# Designing a nanobody against ParE toxin

The target was the ParE toxin of the parDE type II toxin-antitoxin system, from an uncultured archaeon.

Target sequence: MYRVIYTHVFEKTIKKFKKDKGLVVELKKKIEKLFSNPLIGKPLESPLGNFRSIRVKGKYRLVYKLNENDKELFLVAFGHRKNIYELLVLASRKGELR

Starting nanobody, numbered sequentially along the chain: EVQLQASGGGLVQAGGSLRLSCAASGRTFSRNLMAWFRQAPGKEREFVTAINWSGVITSYTDSVKGRFTISRDNAKNTVYLEMNSLKPEDTAVYYCATPRRGYVPYDISDDDYDYWGQGTQVTVSS

In silico complex, binder last:
């Protein structure tokens, strides 16, 4: 079973959705699924190949990274599919994983 | 190190309300998930509620949903628990706790919480 870690970038990206209760409920459900089955997300293409994403409520993406050796799962970012690539590039350049 | 101080407990009649506070100090605390646990006499410590650092994601044990509300003020490094419609079954020592990283406990077990406050007594009379 994987331990899940909320990264600083993830925490920042979800702030604007605080009042969308339906979206937050679906996000929580997807996070819970990742605890027992971390491979349900799709790997992203290079240069983001070490990240995976899973759909949330159709148009949103939850991006995460696995440390398989320590069985840790890092939640990296959350947002609309149109914006998520730019957020990931920025986060990768800053090395802001926790 | 993180230090946690829970306060706000007391004696209240059934149907009444209390607000608990958990004040924290330490360099890494402001970015951590915070949780409340409770322990009634002769029982195991049980999860009550949690809130992530940004305040977006909250969880509640079923027996308190709709009655308890968790919130946080990160400027004050403080988490609050508003308890309404209190029942005698809510009688317990209430503890706040936080993991050492941003870990999100899967099975609501206290094993993943590394720092614990002393606790504050809540007594609900019928």
């Amino acid at each position: 079973m994987y331990r899940v870690i909320y990264t600083h970038v993830f925490e920042k990206t979800i702030k604007k959705f605080k009042k969308d209760k339906g979206l937050v409920v679906e996000l929580k459900k997807k996070i819970e699924k990742l605890f027992s089955n971390p491979l349900i997300g799709k790997p992203l293409e290079s240069p983001l190949g070490n990240f995976r994403s899973i759909r949330v409520k159709g148009k949103y993406r939850l991006v995460y990274k696995l440390n398989e050796n320590d069985k840790e799962l890092f939640l990296v970012a959350f947002g609309h599919r149109k914006n998520i690539y730019e957020l990931l590039v920025l986060a990768s350049r800053k090395g802001e994983l926790r | 190190e993180v230090q946690l101080q829970a306060s706000g407990g007391g004696l209240v009649q059934a149907g009444g309300s209390l607000r608990l506070s958990c004040a924290a100090s330490g360099r890494t605390f402001s970015r951590n998930l915070m949780a409340w646990f409770r322990q009634a006499p002769g029982k195991e410590r049980e999860f009550v509620t949690a809130i992530n650092w940004s305040g977006v994601i909250t969880s509640y044990t079923d027996s308190v949903k709709g009655r308890f509300t968790i919130s946080r003020d990160n400027a004050k490094n403080t988490v609050y628990l508003e308890m309404n419609s209190l029942k005698p079954e809510d009688t317990a020592v209430y503890y706040c706790a936080t993991p050492r990283r941003g870990y999100v406990p899967y099975d609501i077990s206290d094993d993943d919480y590394d720092y614990w406050g002393q606790g504050t007594q809540v007594t609900v009379s019928s």

All structures and binding outcomes here were computed, and none came from an assay.

## 1. N52->S and Y106->I

Introducing N52->S and Y106->I into the binder greatly decreased its predicted affinity, so the starting design remained the template. In CDR2, serine kept asparagine's packing on target Y6 and hydrogen bond to target E11. In CDR3, isoleucine lay against target E32, giving up the tyrosine's contacts with M1 and F35, while binder Y103 left target R3 and I5. These losses may have mattered, but neither replacement was tested alone here.

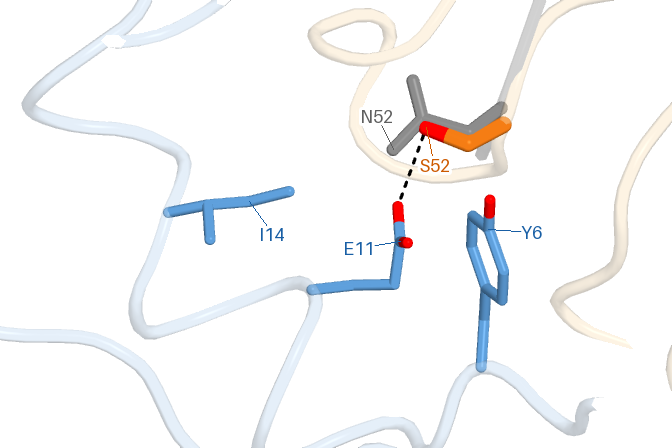
N52->S near target Y6, E11 and I14, with the old side chain gray, the new one orange and target residues blue. Here and below, any dashes link polar atoms that lie close in one sampled model; only those that persist from model to model count as bonds in the text.

## 2. S59->G

With S59->G, modelled binding deteriorated sharply versus the template, and the variant could not be placed reliably. The CDR2 serine had only grazed target K28, so its contacts hardly explained the result. Glycine permits more backbone conformations and may have loosened this part of the binder.

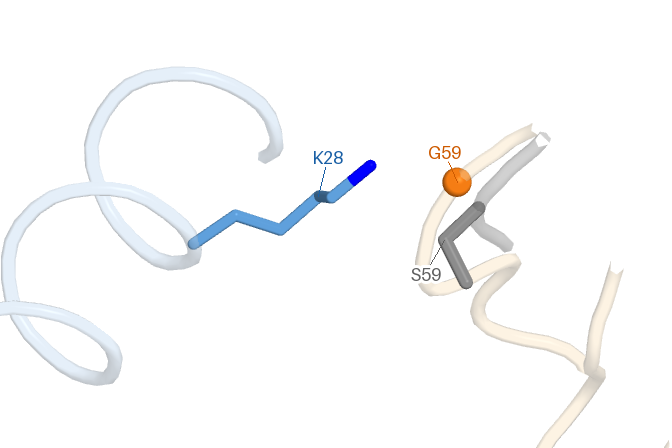
S59->G near target K28, with the variant laid onto the template's pose.

## 3. N52->S and Y106->F

N52->S and Y106->F in the binder made it likely a far poorer binder than the template. S52 again held target Y6 and E11, but F106 found no lasting contact, and neighbouring P105 met target F35 instead. Binder I57 also lost target F10 and K28. Two unfavorable variants now shared S52, which cast suspicion on it without isolating its effect.

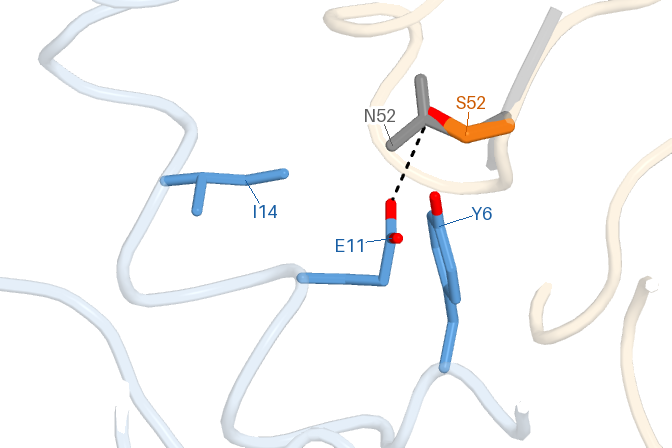
N52->S beside target Y6, E11 and I14.

## 4. V56->S and G102->S

Introducing V56->S and G102->S greatly lowered predicted affinity and left the binding mode uncertain. In CDR2, V56 had rested on target I14, K18 and V24, a largely greasy surface ill suited to serine. In CDR3, G102 had formed a backbone hydrogen bond with target Y6, where an added side chain might intrude. Either replacement could have been responsible.

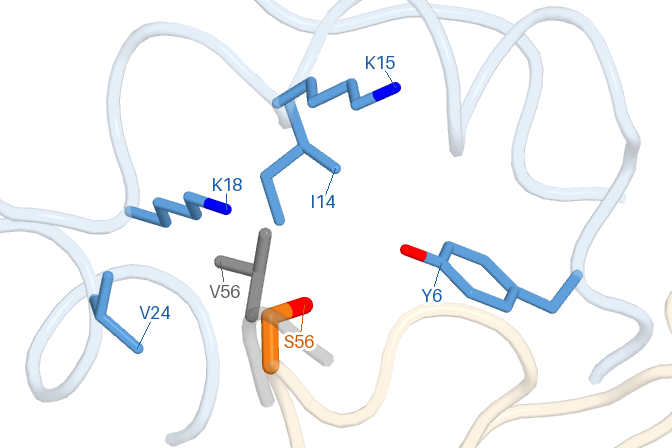
V56->S among target Y6, I14, K15, K18 and V24.

## 5. T58->R and P105->F

With T58->R and P105->F, computed binding fell far below the template's, and no dependable pose emerged. T58 in CDR2 had made a backbone hydrogen bond with target K28, and arginine may have brought unwelcome positive charge near that lysine. P105 had only brushed target F35, but its rigid ring may have helped shape CDR3.

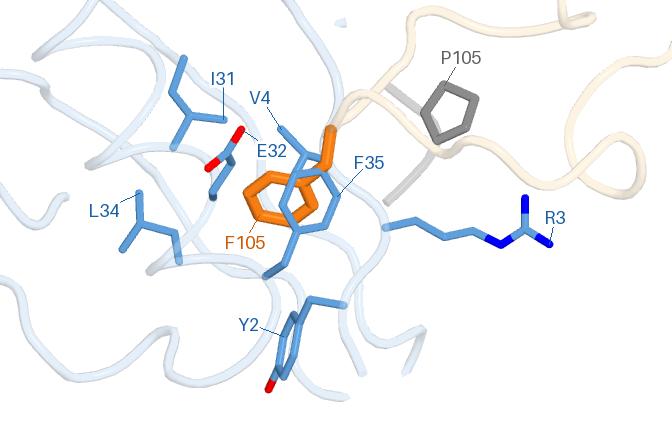
P105->F laid onto the template's pose, near target V4, I31, E32 and F35.

## 6. V104->S and D107->Q

V104->S and D107->Q in CDR3 gave what was likely a better binder, and this variant became the template. S104 kept valine's backbone hydrogen bond with target V4 and, though it lost F35, added a hydrogen bond to Y6. D107 had made no persistent contact, whereas Q107 hydrogen-bonded to the backbone of target Y2 and V4 and packed on R3, V4 and F35.

Glutamine's amide can both donate and accept hydrogen bonds, which suits an exposed strand edge. The gain belonged to the pair, however, since neither replacement was made alone.

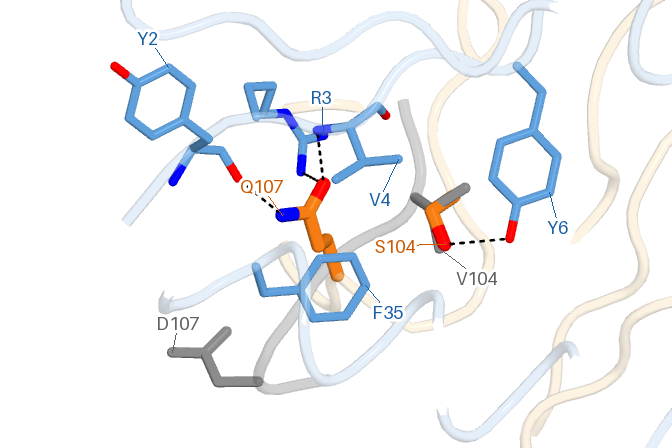
V104->S and D107->Q against target Y2, R3, V4, Y6 and F35.

## 7. V56->L and I57->F

Introducing V56->L and I57->F into CDR2 increased predicted affinity, and both were carried forward. L56 retained valine's contacts with target I14, K18 and V24. I57 had touched target Y6 and K28, while F57 spanned Y6, V24, L27 and I31. The larger side chains probably filled this hydrophobic surface more completely, even though binder Y106 lost target I31 and E32.

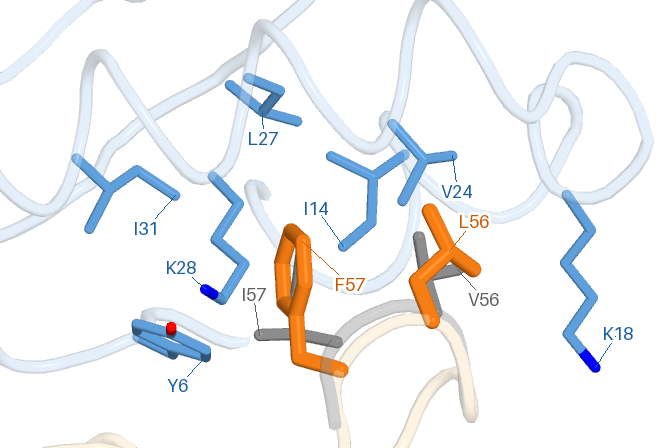
V56->L and I57->F beside target Y6, I14, K18, V24, L27, K28 and I31.

## 8. Y103->I and P105->Y

With Y103->I and P105->Y, modelled binding worsened markedly against the template. Y103 had lain across R3 and I5 of the target's strand, but isoleucine only skimmed that region. At 105, proline's contact with target Y6 gave way to a tyrosine contact with K28. Losing a flat ring and a backbone constraint together may have weakened CDR3's hold on the strand.

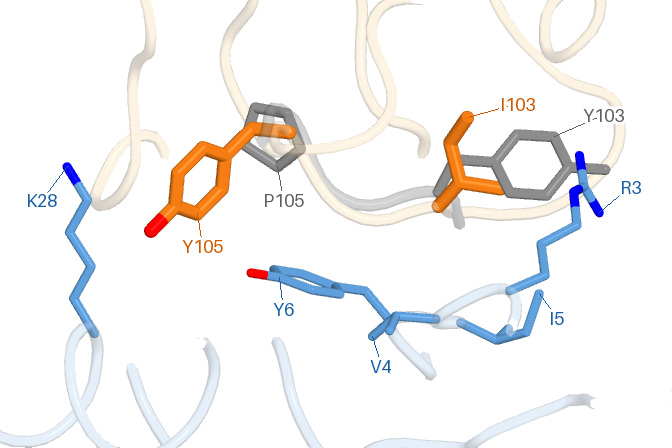
Y103->I and P105->Y near target R3, V4, I5, Y6 and K28.

## 9. Y106->I

Y106->I alone made the nanobody likely a much poorer binder than the template. Tyrosine had packed on target K28, while isoleucine touched F35 instead. Extra contacts from binder F57 and S104 did not compensate. A short, branched side chain apparently could not substitute for a ring lying along the lysine's hydrocarbon stem.

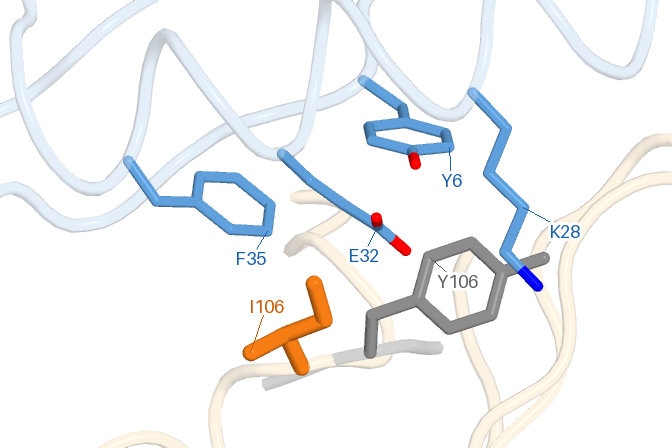
Y106->I near target Y6, K28, E32 and F35.

## 10. Y106->F

Introducing Y106->F increased the binder's predicted affinity, giving a new template. Phenylalanine kept the contact with target K28 and added F35, bridging two residues of a target helix. Only a hydroxyl had been removed, so a purely nonpolar ring seemed to fit better. The same replacement had made no lasting contact in variant 3, suggesting that its value depended on the rest of the binder.

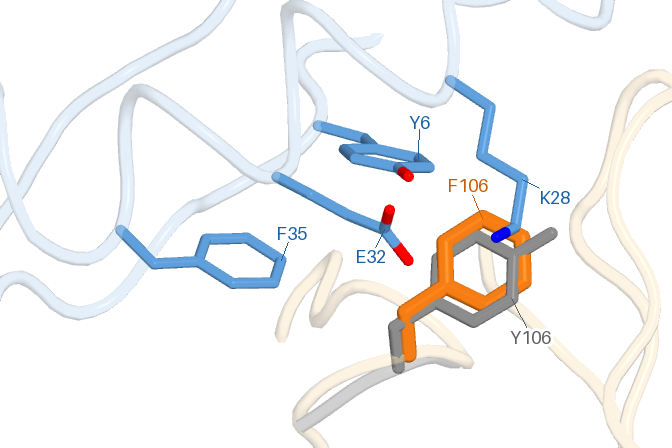
Y106->F near target Y6, K28, E32 and F35.

## 11. F106->V and Q107->W

With F106->V and Q107->W, computed binding declined steeply from the template's. Valine held neither target K28 nor F35. Tryptophan only grazed target Y6, forfeiting glutamine's hydrogen bonds to the Y2 and V4 backbone and its packing on R3 and F35. One side chain was plausibly too short, and the other too bulky for the strand edge.

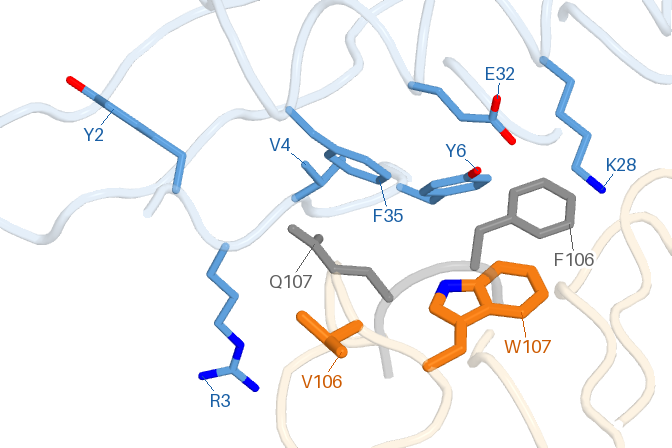
F106->V and Q107->W near target Y2, R3, V4, K28 and F35.

## 12. F106->Q and Q107->E

F106->Q and Q107->E produced what was likely a far weaker binder than the template. Q106 had no stable partner. E107 still touched target F35 but lost the backbone hydrogen bonds, and binder S104 lost its hydrogen bond to target Y6. Glutamate resembles glutamine in shape, yet its carboxylate cannot donate to a backbone carbonyl, which may explain part of the decline.

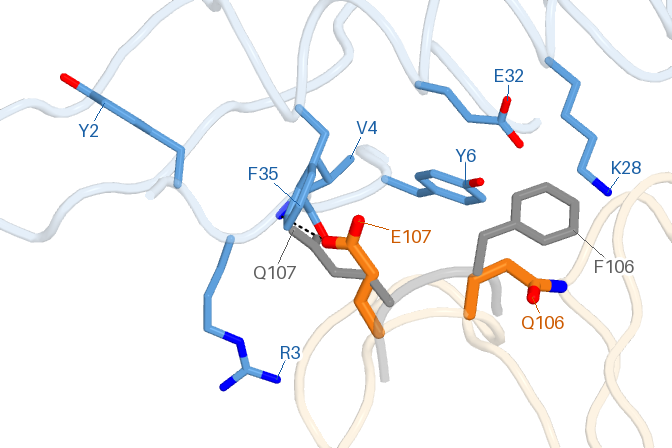
F106->Q and Q107->E near target Y2, R3, V4, Y6, K28 and F35.

## 13. G102->V and F106->Q

Introducing G102->V and F106->Q cut predicted affinity substantially. V102 preserved the backbone hydrogen bond with target Y6 and added packing there, so the contacts showed no clear fault at 102. Q106 touched target F35 but not K28, and binder S104 again lost its hydrogen bond to Y6. The missing ring was a plausible cause, though valine's share remained unknown.

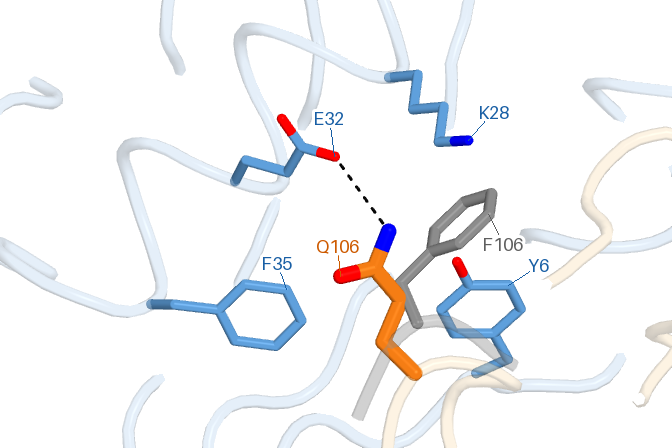
F106->Q near target Y6, K28, E32 and F35.

## 14. R101->E and I108->L

With R101->E and I108->L in CDR3, modelled binding dropped far below the template's. R101 had formed a salt bridge with target E72. Glutamate removed it, put a like charge nearby and only brushed target R98. L108 lost merely a faint contact with target R3, so the charge reversal was the likelier cause.

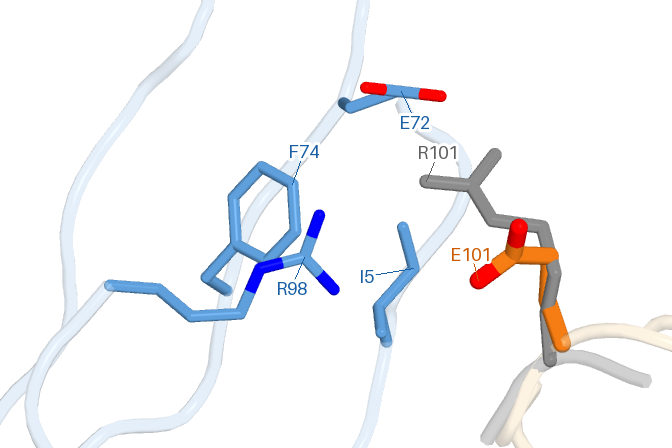
R101->E near target I5, E72, F74 and R98.

## 15. L56->P and Y103->F

L56->P and Y103->F left the nanobody likely a much poorer binder than the template. The contacts explained little: P56 still met target I14, K18 and V24, and F103 still met R3 and I5. Binder W53 did lose target K15. Proline may have strained CDR2, or the tyrosine's hydroxyl may have mattered.

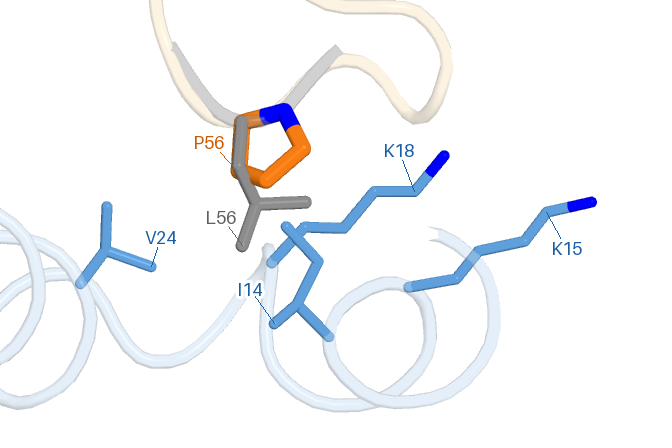
L56->P beside target I14, K15, K18 and V24.

## 16. F106->Y and Q107->S

Introducing F106->Y and Q107->S decreased predicted affinity, though less severely than the other setbacks. Y106 kept target K28 and F35. S107 retained the hydrogen bond to the target's V4 backbone and packing on F35, but did not reach Y2 or R3. Keeping a ring and a hydrogen-bond donor may have limited the loss. Variant 10 had already favored phenylalanine over tyrosine, so serine could not take all the blame.

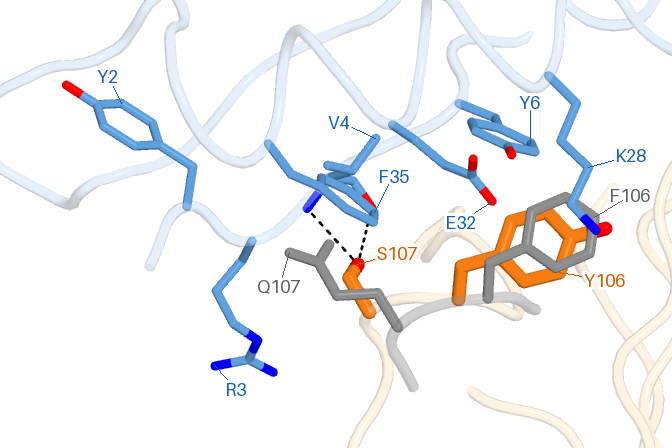
F106->Y and Q107->S near target Y2, R3, V4, K28 and F35.

## 17. S54->W and Q107->Y

With S54->W and Q107->Y, computed binding deteriorated heavily, and the complex had no trustworthy pose. In CDR2, S54 had hydrogen-bonded to target E11 through both backbone and side chain while nestling against I14 and K15. Tryptophan was probably too large there, and tyrosine was unlikely to reproduce Q107's bonds to the target backbone.

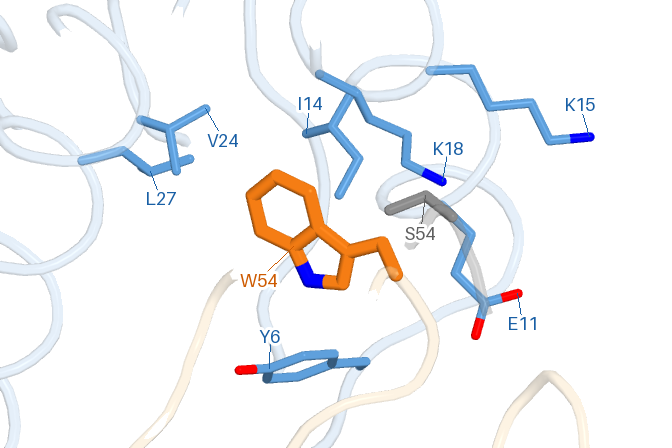
S54->W near target Y6, E11, I14, K15 and K18.

## The final design

The best design was variant 10, carrying V56->L, I57->F, V104->S, Y106->F and D107->Q. It was predicted to bind far better than the starting nanobody, with a confidently modelled interface.

Final sequence: EVQLQASGGGLVQAGGSLRLSCAASGRTFSRNLMAWFRQAPGKEREFVTAINWSGLFTSYTDSVKGRFTISRDNAKNTVYLEMNSLKPEDTAVYYCATPRRGYSPFQISDDDYDYWGQGTQVTVSS

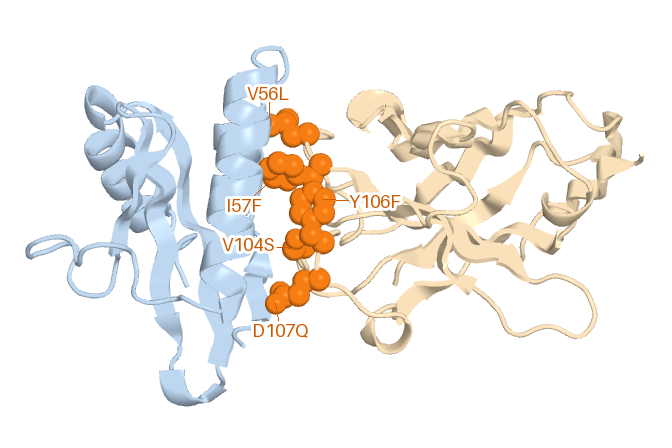
The final complex, with the target pale blue, the binder pale orange and the side chains that differ from the start as orange spheres.

## What this target wants from a binder

Along the target's first strand, the predictions favored precise polar contacts from CDR3. Binder G102 paired with the Y6 backbone, S104 hydrogen-bonded to Y6, and Q107 engaged the Y2 and V4 backbone. Binder Y103 and P105 supplied packing, while R101 and D112 formed salt bridges with target E72 and R3, respectively.

On the helices, the predictions favored sizeable nonpolar side chains: L56 on target I14, K18 and V24, F57 on V24, L27, K28 and I31, and F106 across K28 and F35. Small polar N52 and S54 held target E11, flanked by binder W53 on K12 and K15 and binder R31 on H8.

The clearest changes to avoid, each modelled alone, were glycine at binder 59 and isoleucine at 106. Paired replacements also argued, less firmly, against other non-aromatic residues at 106, bulky or acidic ones at 107, negative charge at 101, bulk at 54, serine at 52, serine or proline at 56, arginine at 58, and replacing G102, Y103 or P105.